Shaping a helical minibinder against a fungal Arf GTPase activating protein

How can a pair of helices fit a surface where acids lie beside lysines, and polar groups beside methionine and aromatic rings? That was the problem posed by this site on an Arf GTPase activating protein from Fungi incertae sedis.

The target sequence was: MSTRFQRTADKSLNQKHAKILKTCLDRLENKYCADCKKKDPRWASWNLGIFVCITCSGTHRSMGTHISRVKSVDLDTWTPEQVENMVLWGNTKANLYWEANLENKRPPER

The starting minibinder, of 90 residues, was: SKLKKLKRKMRKQARKDFKAFKKRFRKVTKKLRKRKKKAKRLVRAAAGSGSKELKKAKKKLEQPIDMLVAAPRLRIRYKKQFELKMLMLA

Predicted structure:
């Protein structure tokens, strides 16, 4: 009972989280990778609040988890705090906040 | 005070972490630039070959180029995180 009940509750929460993340990805600002602007990112840095493509997520992973903590929207299990942070931020707000002093160091265009 | 001493230790650790990040940043970007250079040579070598070999070589070139787009953005974001942490610990 408790184990089966816990699995049912976890599945329902995961389905709720997947719907929330899908809604985030439907917003225009999140349709493009926060780094390289490739369409339809399916990865996210949940501590930075940005959606990124799989290739850029690899760069994030290479730099260290204390800098950026990436998860797959499709394949990973998300905590409520991680999902809430993606709702709060998103690519436009997060890029403005984190990159406020980019006057002399513009991101490469693709 | 005990709080001031703890904050000083945390600031020292944060500076150490940022210095370590800069070293890792250089190491990762150097590797990506080498991969990009090797992939460019493969594309040139495959220019007169069949389309399958050329497509394979071009795919190898795309990855390091795309990964090098993310790296400077991560450095800027981490610098901001570091600066905010130092302000909090002042």
């Amino acid at each position: 009972m408790s184990t089966r009940f816990q699995r049912t509750a976890d599945k329902s929460l995961n389905q709720k989280h997947a719907k929330i993340l899908k809604t985030c990805l439907d917003r225009l600002e999140n349709k493009y990778c926060a780094d390289c602007k490739k369409k339809d990112p399916r990865w996210a840095s949940w501590n930075l609040g940005i959606f990124v493509c799989i290739t850029c997520s690899g760069t994030h992973r290479s730099m260290g988890t204390h800098i950026s903590r990436v998860k797959s929207v499709d394949l990973d299990t998300w905590t409520p705090e991680q999902v809430e942070n993606m709702v709060l931020w998103g690519n436009t707000k997060a890029n403005l906040y984190w990159e406020a002093n980019l006057e002399n160091k513009r991101p490469p265009e693709r | 005070s005990k709080l001031k001493k703890l904050k000083r230790k945390m600031r020292k650790q944060a500076r150490k972490d940022f210095k370590a990040f800069k070293k890792r940043f250089r190491k990762v970007t150097k590797k990506l630039r080498k991969r990009k250079k090797k992939a460019k040579r493969l594309v040139r070598a495959a220019a007169g070959s069949g389309s399958k070999e050329l497509k394979k070589a071009k795919k190898k070139l795309e990855q390091p180029i795309d990964m090098l787009v993310a790296a400077p953005r991560l450095r800027i974001r981490y610098k901001k995180q570091f600066e905010l942490k130092m302000l909090m610990l002042a």

All structures and binding outcomes here were computed rather than measured. Each candidate was made from, and compared with, the best design so far, called the parent sequence.

The first candidate, K80Y, replaced a binder lysine that hydrogen-bonded to the backbone of target Y97 and lay against W98. It was predicted to bind far worse. No reliable complex emerged, perhaps because a rigid ring fitted poorly there.

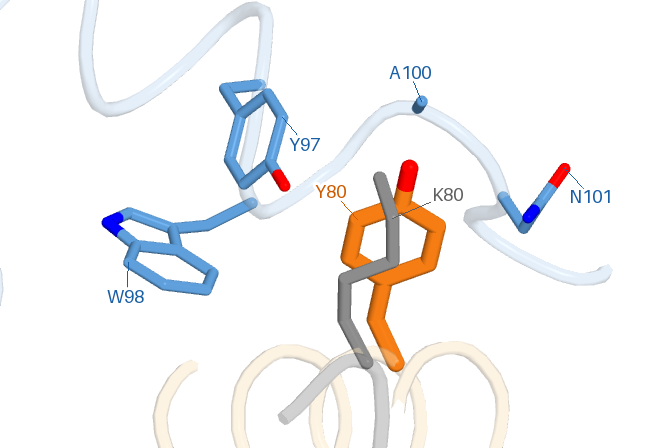
K80Y near target Y97 and W98, with the old side chain gray, the new one orange and target residues blue. Throughout, dashed lines are the polar contacts of just the one model drawn; the text counts only contacts that most of the models share.

In R24Y/M67T/I76Q, the original arginine touched target S62 and M63, the methionine T55 and T59, and the isoleucine E99. The predicted loss was large. With no dependable structure, the cause could not be narrowed to one change.

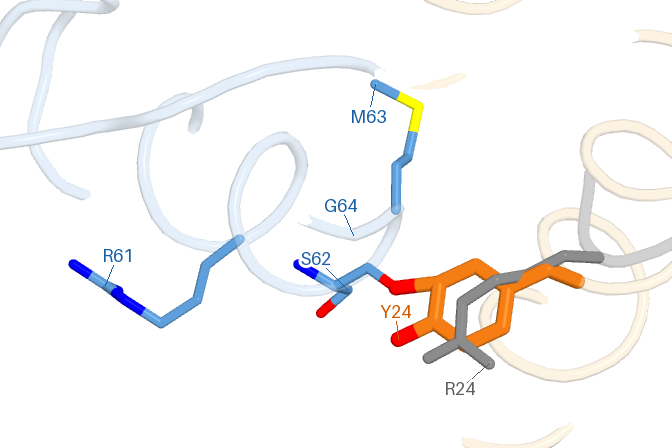
R24Y beside target S62 and M63.

A70G/L74G/R77W altered two residues seated around target T59, plus an arginine that paired with target D35 and E99 and hydrogen-bonded to N95. The calculation strongly disfavored it and left its placement uncertain. Glycines may have loosened the helix, while tryptophan could not replace the charge.

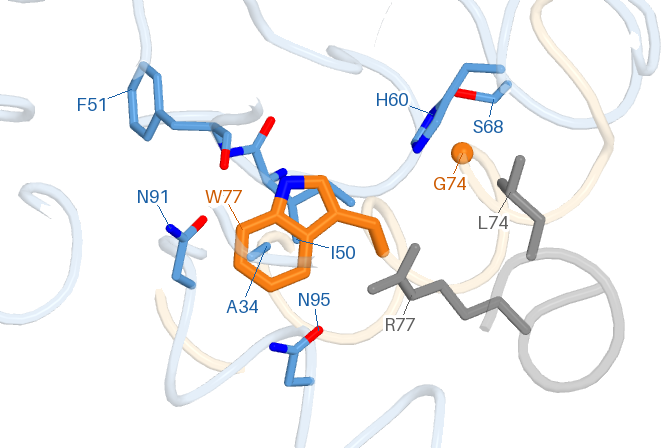
R77W and L74G overlaid on the earlier pose, near target I50, H60 and N95.

L74I/I76M/R77H changed that arginine, the isoleucine on target E99 and the leucine on target T59, H60 and M63. The modelled interaction got weaker, and the binder shifted. Its I74 now met target L48 and H60, its M76 met Y97 and W98, and its H77 hydrogen-bonded to A94 and N95. These contacts apparently did not make up for the lost salt bridges.

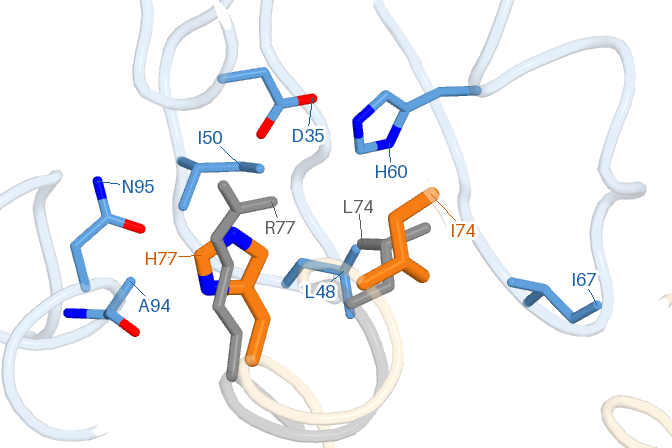
R77H and L74I near target L48, H60 and N95, with the old binder overlaid on the new pose.

V28Y replaced a valine resting on target S62 and M63. This candidate was expected to be a much weaker binder. It found no convincing position, suggesting too little room for tyrosine.

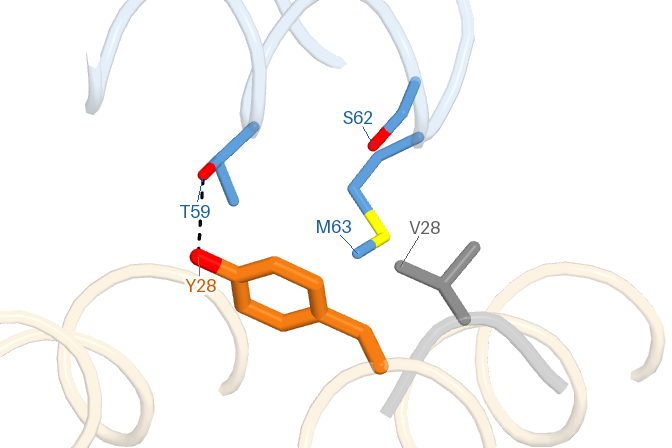
V28Y beside target T59, S62 and M63.

Q63L/D66E/R73S changed two residues at target T55 and an arginine that bonded to the backbone of target A34 and D35 and paired with E99. A large predicted loss followed, without a trustworthy structure. Serine's short reach and lack of charge offered one explanation.

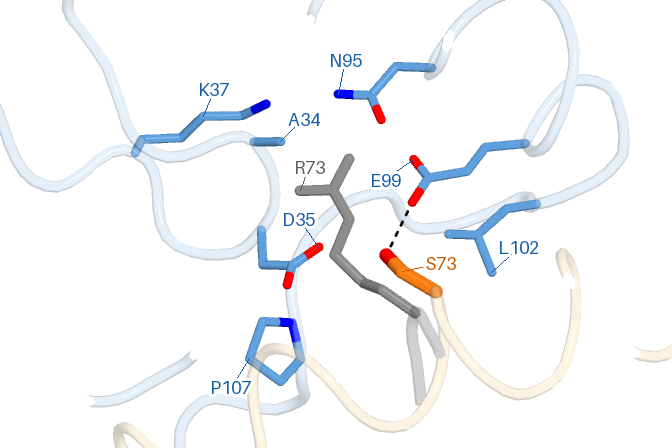
R73S near target A34, D35 and E99.

F21Q/D66R/R77H replaced the phenylalanine on target M63 and I67, the aspartate on T55 and the arginine bridging D35 and E99. Predicted binding was far worse, and the arrangement was unresolved. Giving up nonpolar packing and salt bridges together may have been too costly.

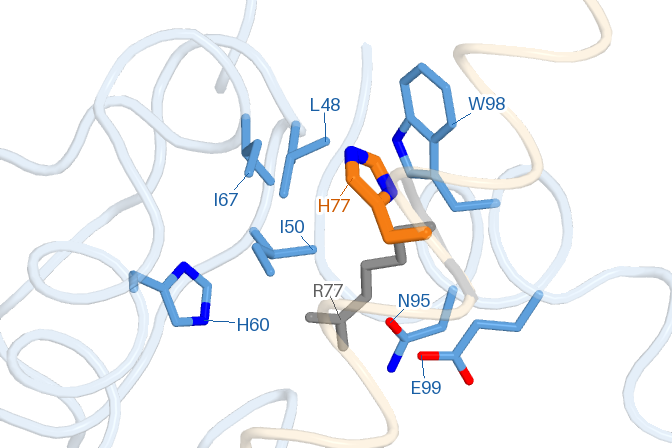
R77H overlaid on the earlier pose, near target N95, W98 and E99.

In R24Q/E83L/A90S, only the arginine had steady partners, the backbone of target S62 and M63. The calculation favored this candidate, which became the parent sequence. Binder Q24 kept both contacts, so charge seemed unnecessary there. Binder R73 gained a salt bridge to target D35, while the binder's F21 left M63. No single change could be credited.

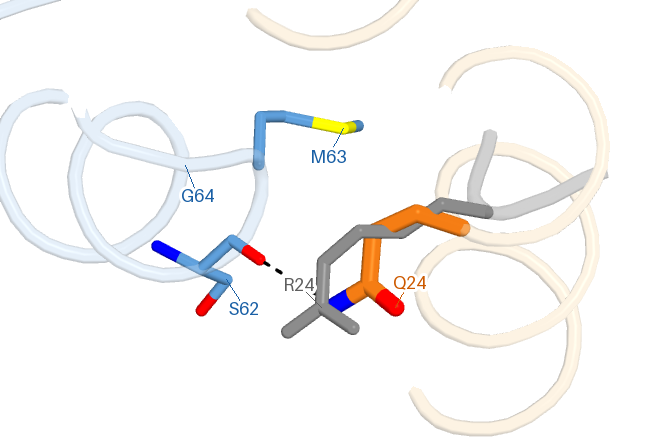
R24Q beside target S62, M63 and G64.

V28A/Q63S/L68K altered the valine on target S62 and M63, a glutamine grazing T55 and a leucine with no steady partner. The modelled interaction got much weaker. No clear complex formed, possibly because alanine underfilled the valine's place.

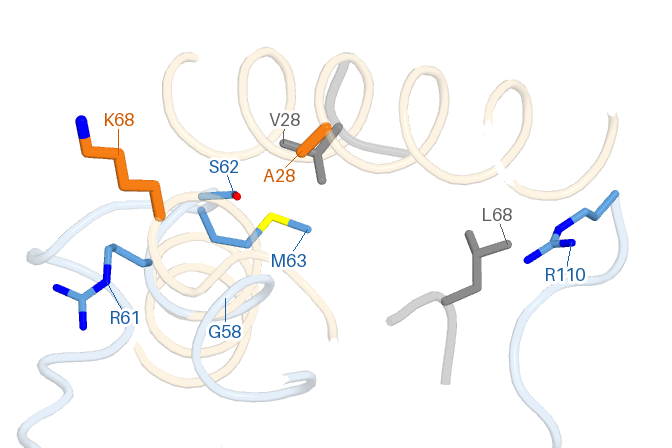
V28A and L68K overlaid on the earlier pose, near target S62, M63 and R110.

Q63Y/A71N/R73Y replaced that glutamine, an alanine brushing target T59 and M63, and an arginine paired with D35 and E99. It was strongly disfavored by the calculation, with no reliable geometry. Added bulk and lost charge were both plausible causes.

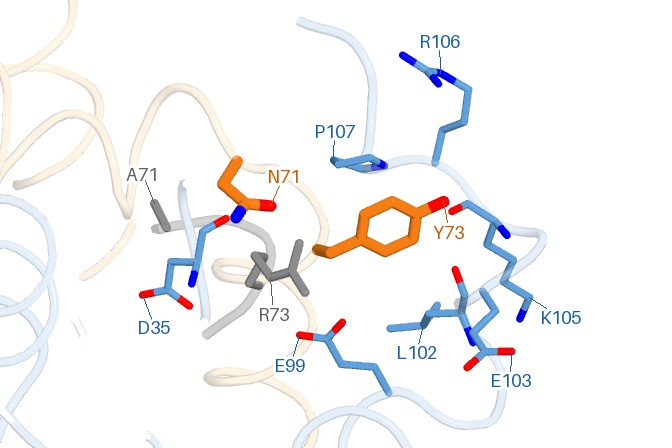
R73Y and A71N overlaid on the earlier pose, near target D35, E99 and L102.

R73H/R77H/Y78H put histidine in place of both acid-pairing arginines and the tyrosine on target H66 and I67. The result was a large predicted loss and an uncertain placement. Histidine, shorter and mostly neutral, probably served the acids poorly.

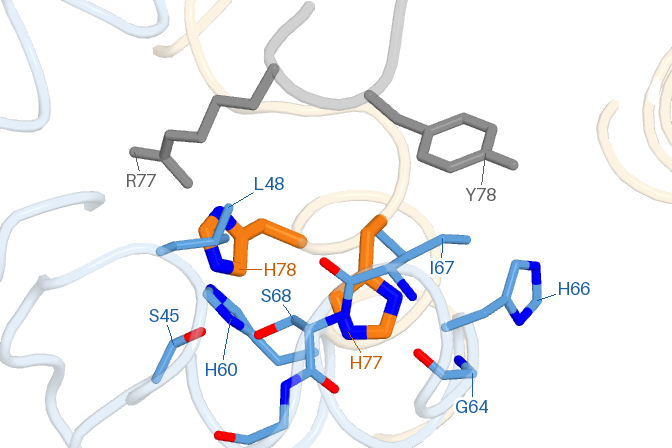
R77H and Y78H overlaid on the earlier pose, near target H60, H66 and I67.

With V69A/I76R/K80H, the affected contacts were target C36, E99 and the Y97 and W98 pair, respectively. The candidate was predicted to bind far worse. Its contacts could not be trusted, though a ring at binder position 80 was again a suspect.

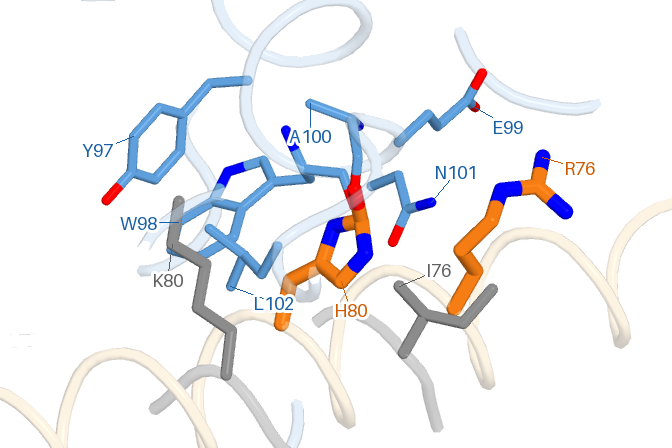
K80H and I76R near target Y97, W98 and E99.

I65Y changed an isoleucine that had no lasting contact with the target. The modelled interaction became far weaker, with no settled arrangement. The contacts did not explain this.

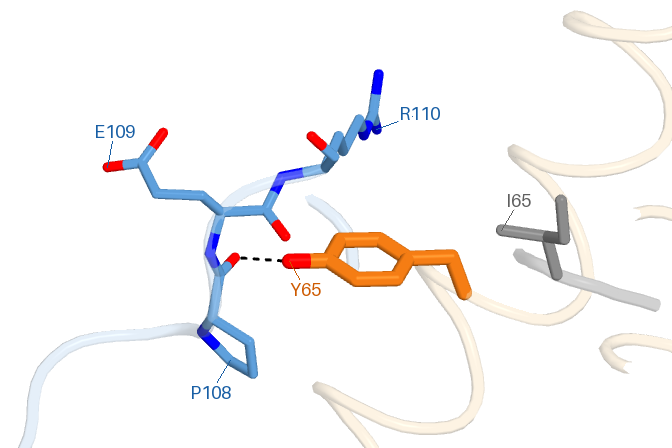
I65Y near target P108, E109 and R110.

A71E/I76M/R77H replaced the alanine skimming target T59 and M63, the isoleucine on E99 and an arginine bridging the acids. A much weaker binder was expected, and no credible complex appeared. The latter two changes had earlier allowed a defined pose, so glutamate near the target methionine may have added to the damage.

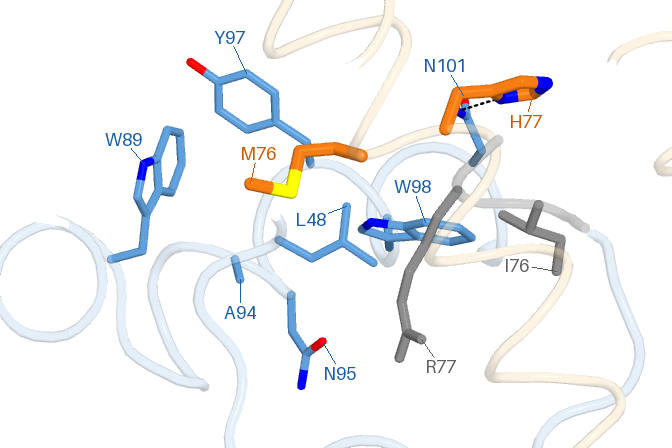
R77H and I76M near target N95, Y97 and W98.

K80N returned to the lysine lying against target Y97 and W98. This brought a predicted gain and was carried into the parent sequence. The asparagine hydrogen-bonded to the backbone of target W98 and A100 and touched L102, although binder R73 lost its salt bridge to target D35. A compact amide apparently suited this backbone better than lysine or a ring.

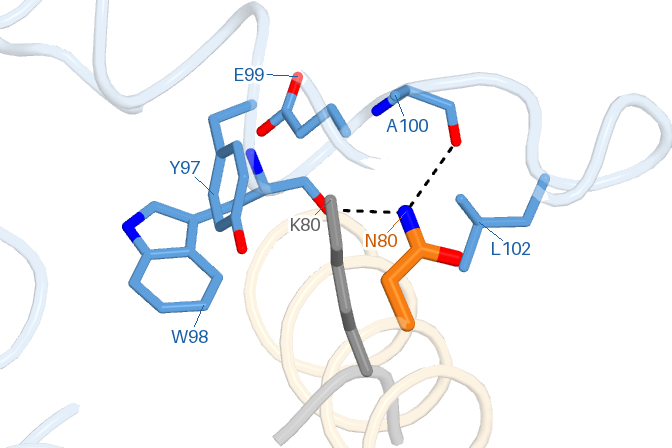
K80N beside target W98, A100 and L102.

Y78Q exchanged the tyrosine resting on target I67 for glutamine. The calculation heavily disfavored it and could not place the binder reliably. The target isoleucine probably needed the ring's broad nonpolar face.

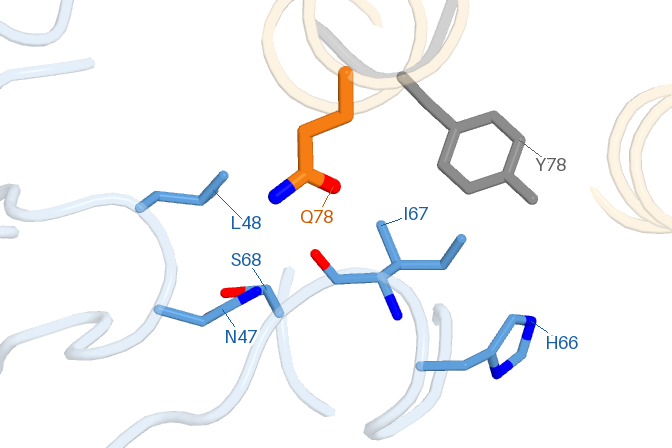
Y78Q overlaid on the earlier pose, near target L48, H66 and I67.

K55A/K60L/P72R changed residues with no steady target partners. The modelled interaction got stronger, making this the parent sequence. The new side chains also lacked steady contacts, but binder D66 and L74 picked up target C36 and M63, respectively, while a few others faded, including binder F25 on target M63. Removing a proline may have steadied the second helix, though that change was never isolated.

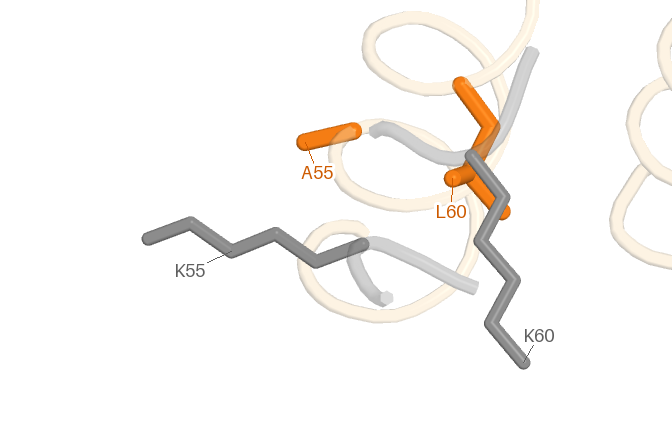
K55A and K60L, with no target residue close enough to draw.

In K31A/I76K/L87M, only the isoleucine had a regular partner, target E99. Predicted binding was about the same, so the parent sequence stayed. Binder K76 still lay against that glutamate, without a salt bridge, and binder M87 grazed target K105. Lysine's hydrocarbon stem may simply have stood in for isoleucine.

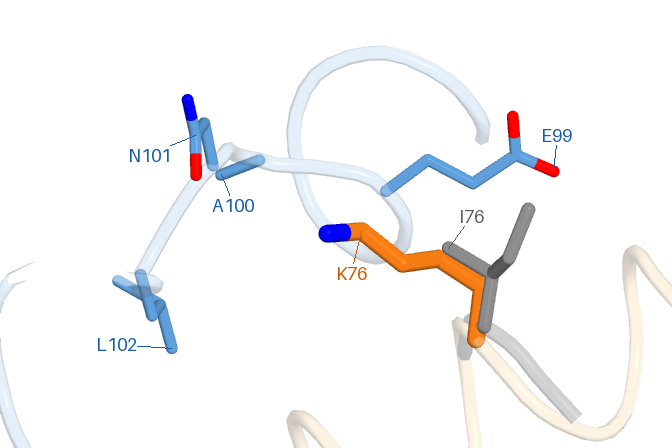
I76K near target E99 and L102.

E62L/R73D/L83F replaced a glutamate paired with target K38, an arginine paired with E99 and a leucine now touching L102. It was predicted to bind worse. Binder L62 and F83 had no steady partners, and binder D73 sat near target D35 and E99. Repulsion and lost salt bridges, including that of binder D66 to target K38, probably contributed.

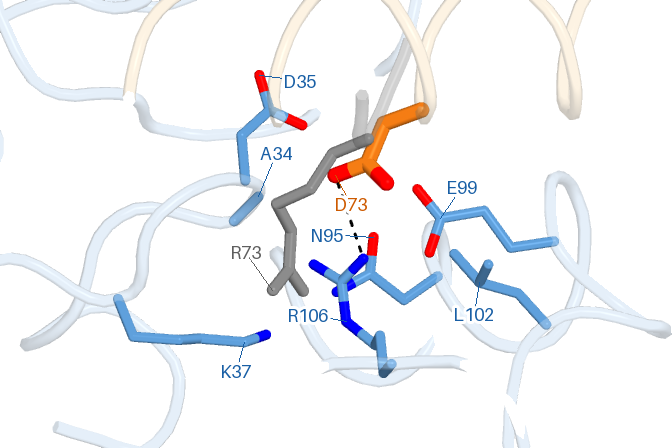
R73D near target D35, K37 and E99.

The best design overall combined R24Q/E83L/A90S, K80N and K55A/K60L/P72R, and was predicted to bind far better than the start.

Its sequence was: SKLKKLKRKMRKQARKDFKAFKKQFRKVTKKLRKRKKKAKRLVRAAAGSGSKELAKAKKLLEQPIDMLVAARRLRIRYKNQFLLKMLMLS

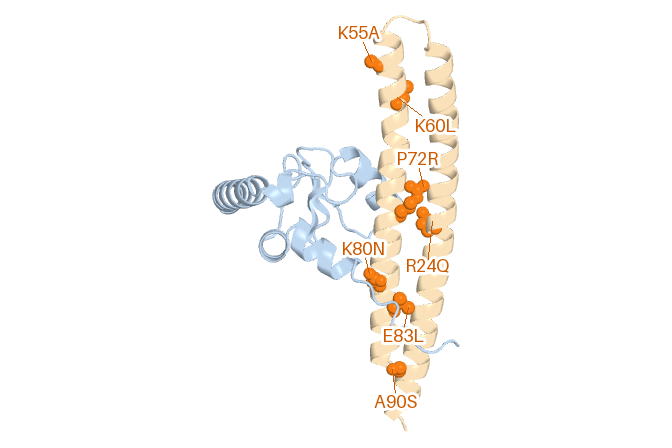
The final complex, with the target pale blue, the binder pale orange and side chains that differ from the start as orange spheres.

For this target, the predictions favored matched charges along the binder's second helix, with R73 and R77 facing target D35 and E99, and E62 and D66 facing target K38. They favored a small amide at binder position 80 for the backbone of target W98 and A100. They also favored keeping the nonpolar packing of binder A70 and L74 around target T59, binder V28 on target M63, and the binder's F21 and Y78 rings on target I67. Binder positions 24 and 76 accepted glutamine and lysine, respectively.

Single changes argued against tyrosine at binder positions 28, 65 and 80, and against glutamine at 78. Combined changes suggested, less directly, that the calculation preferred a second helix without proline or added glycine, and with both long, positive side chains left in reach of the target's acids.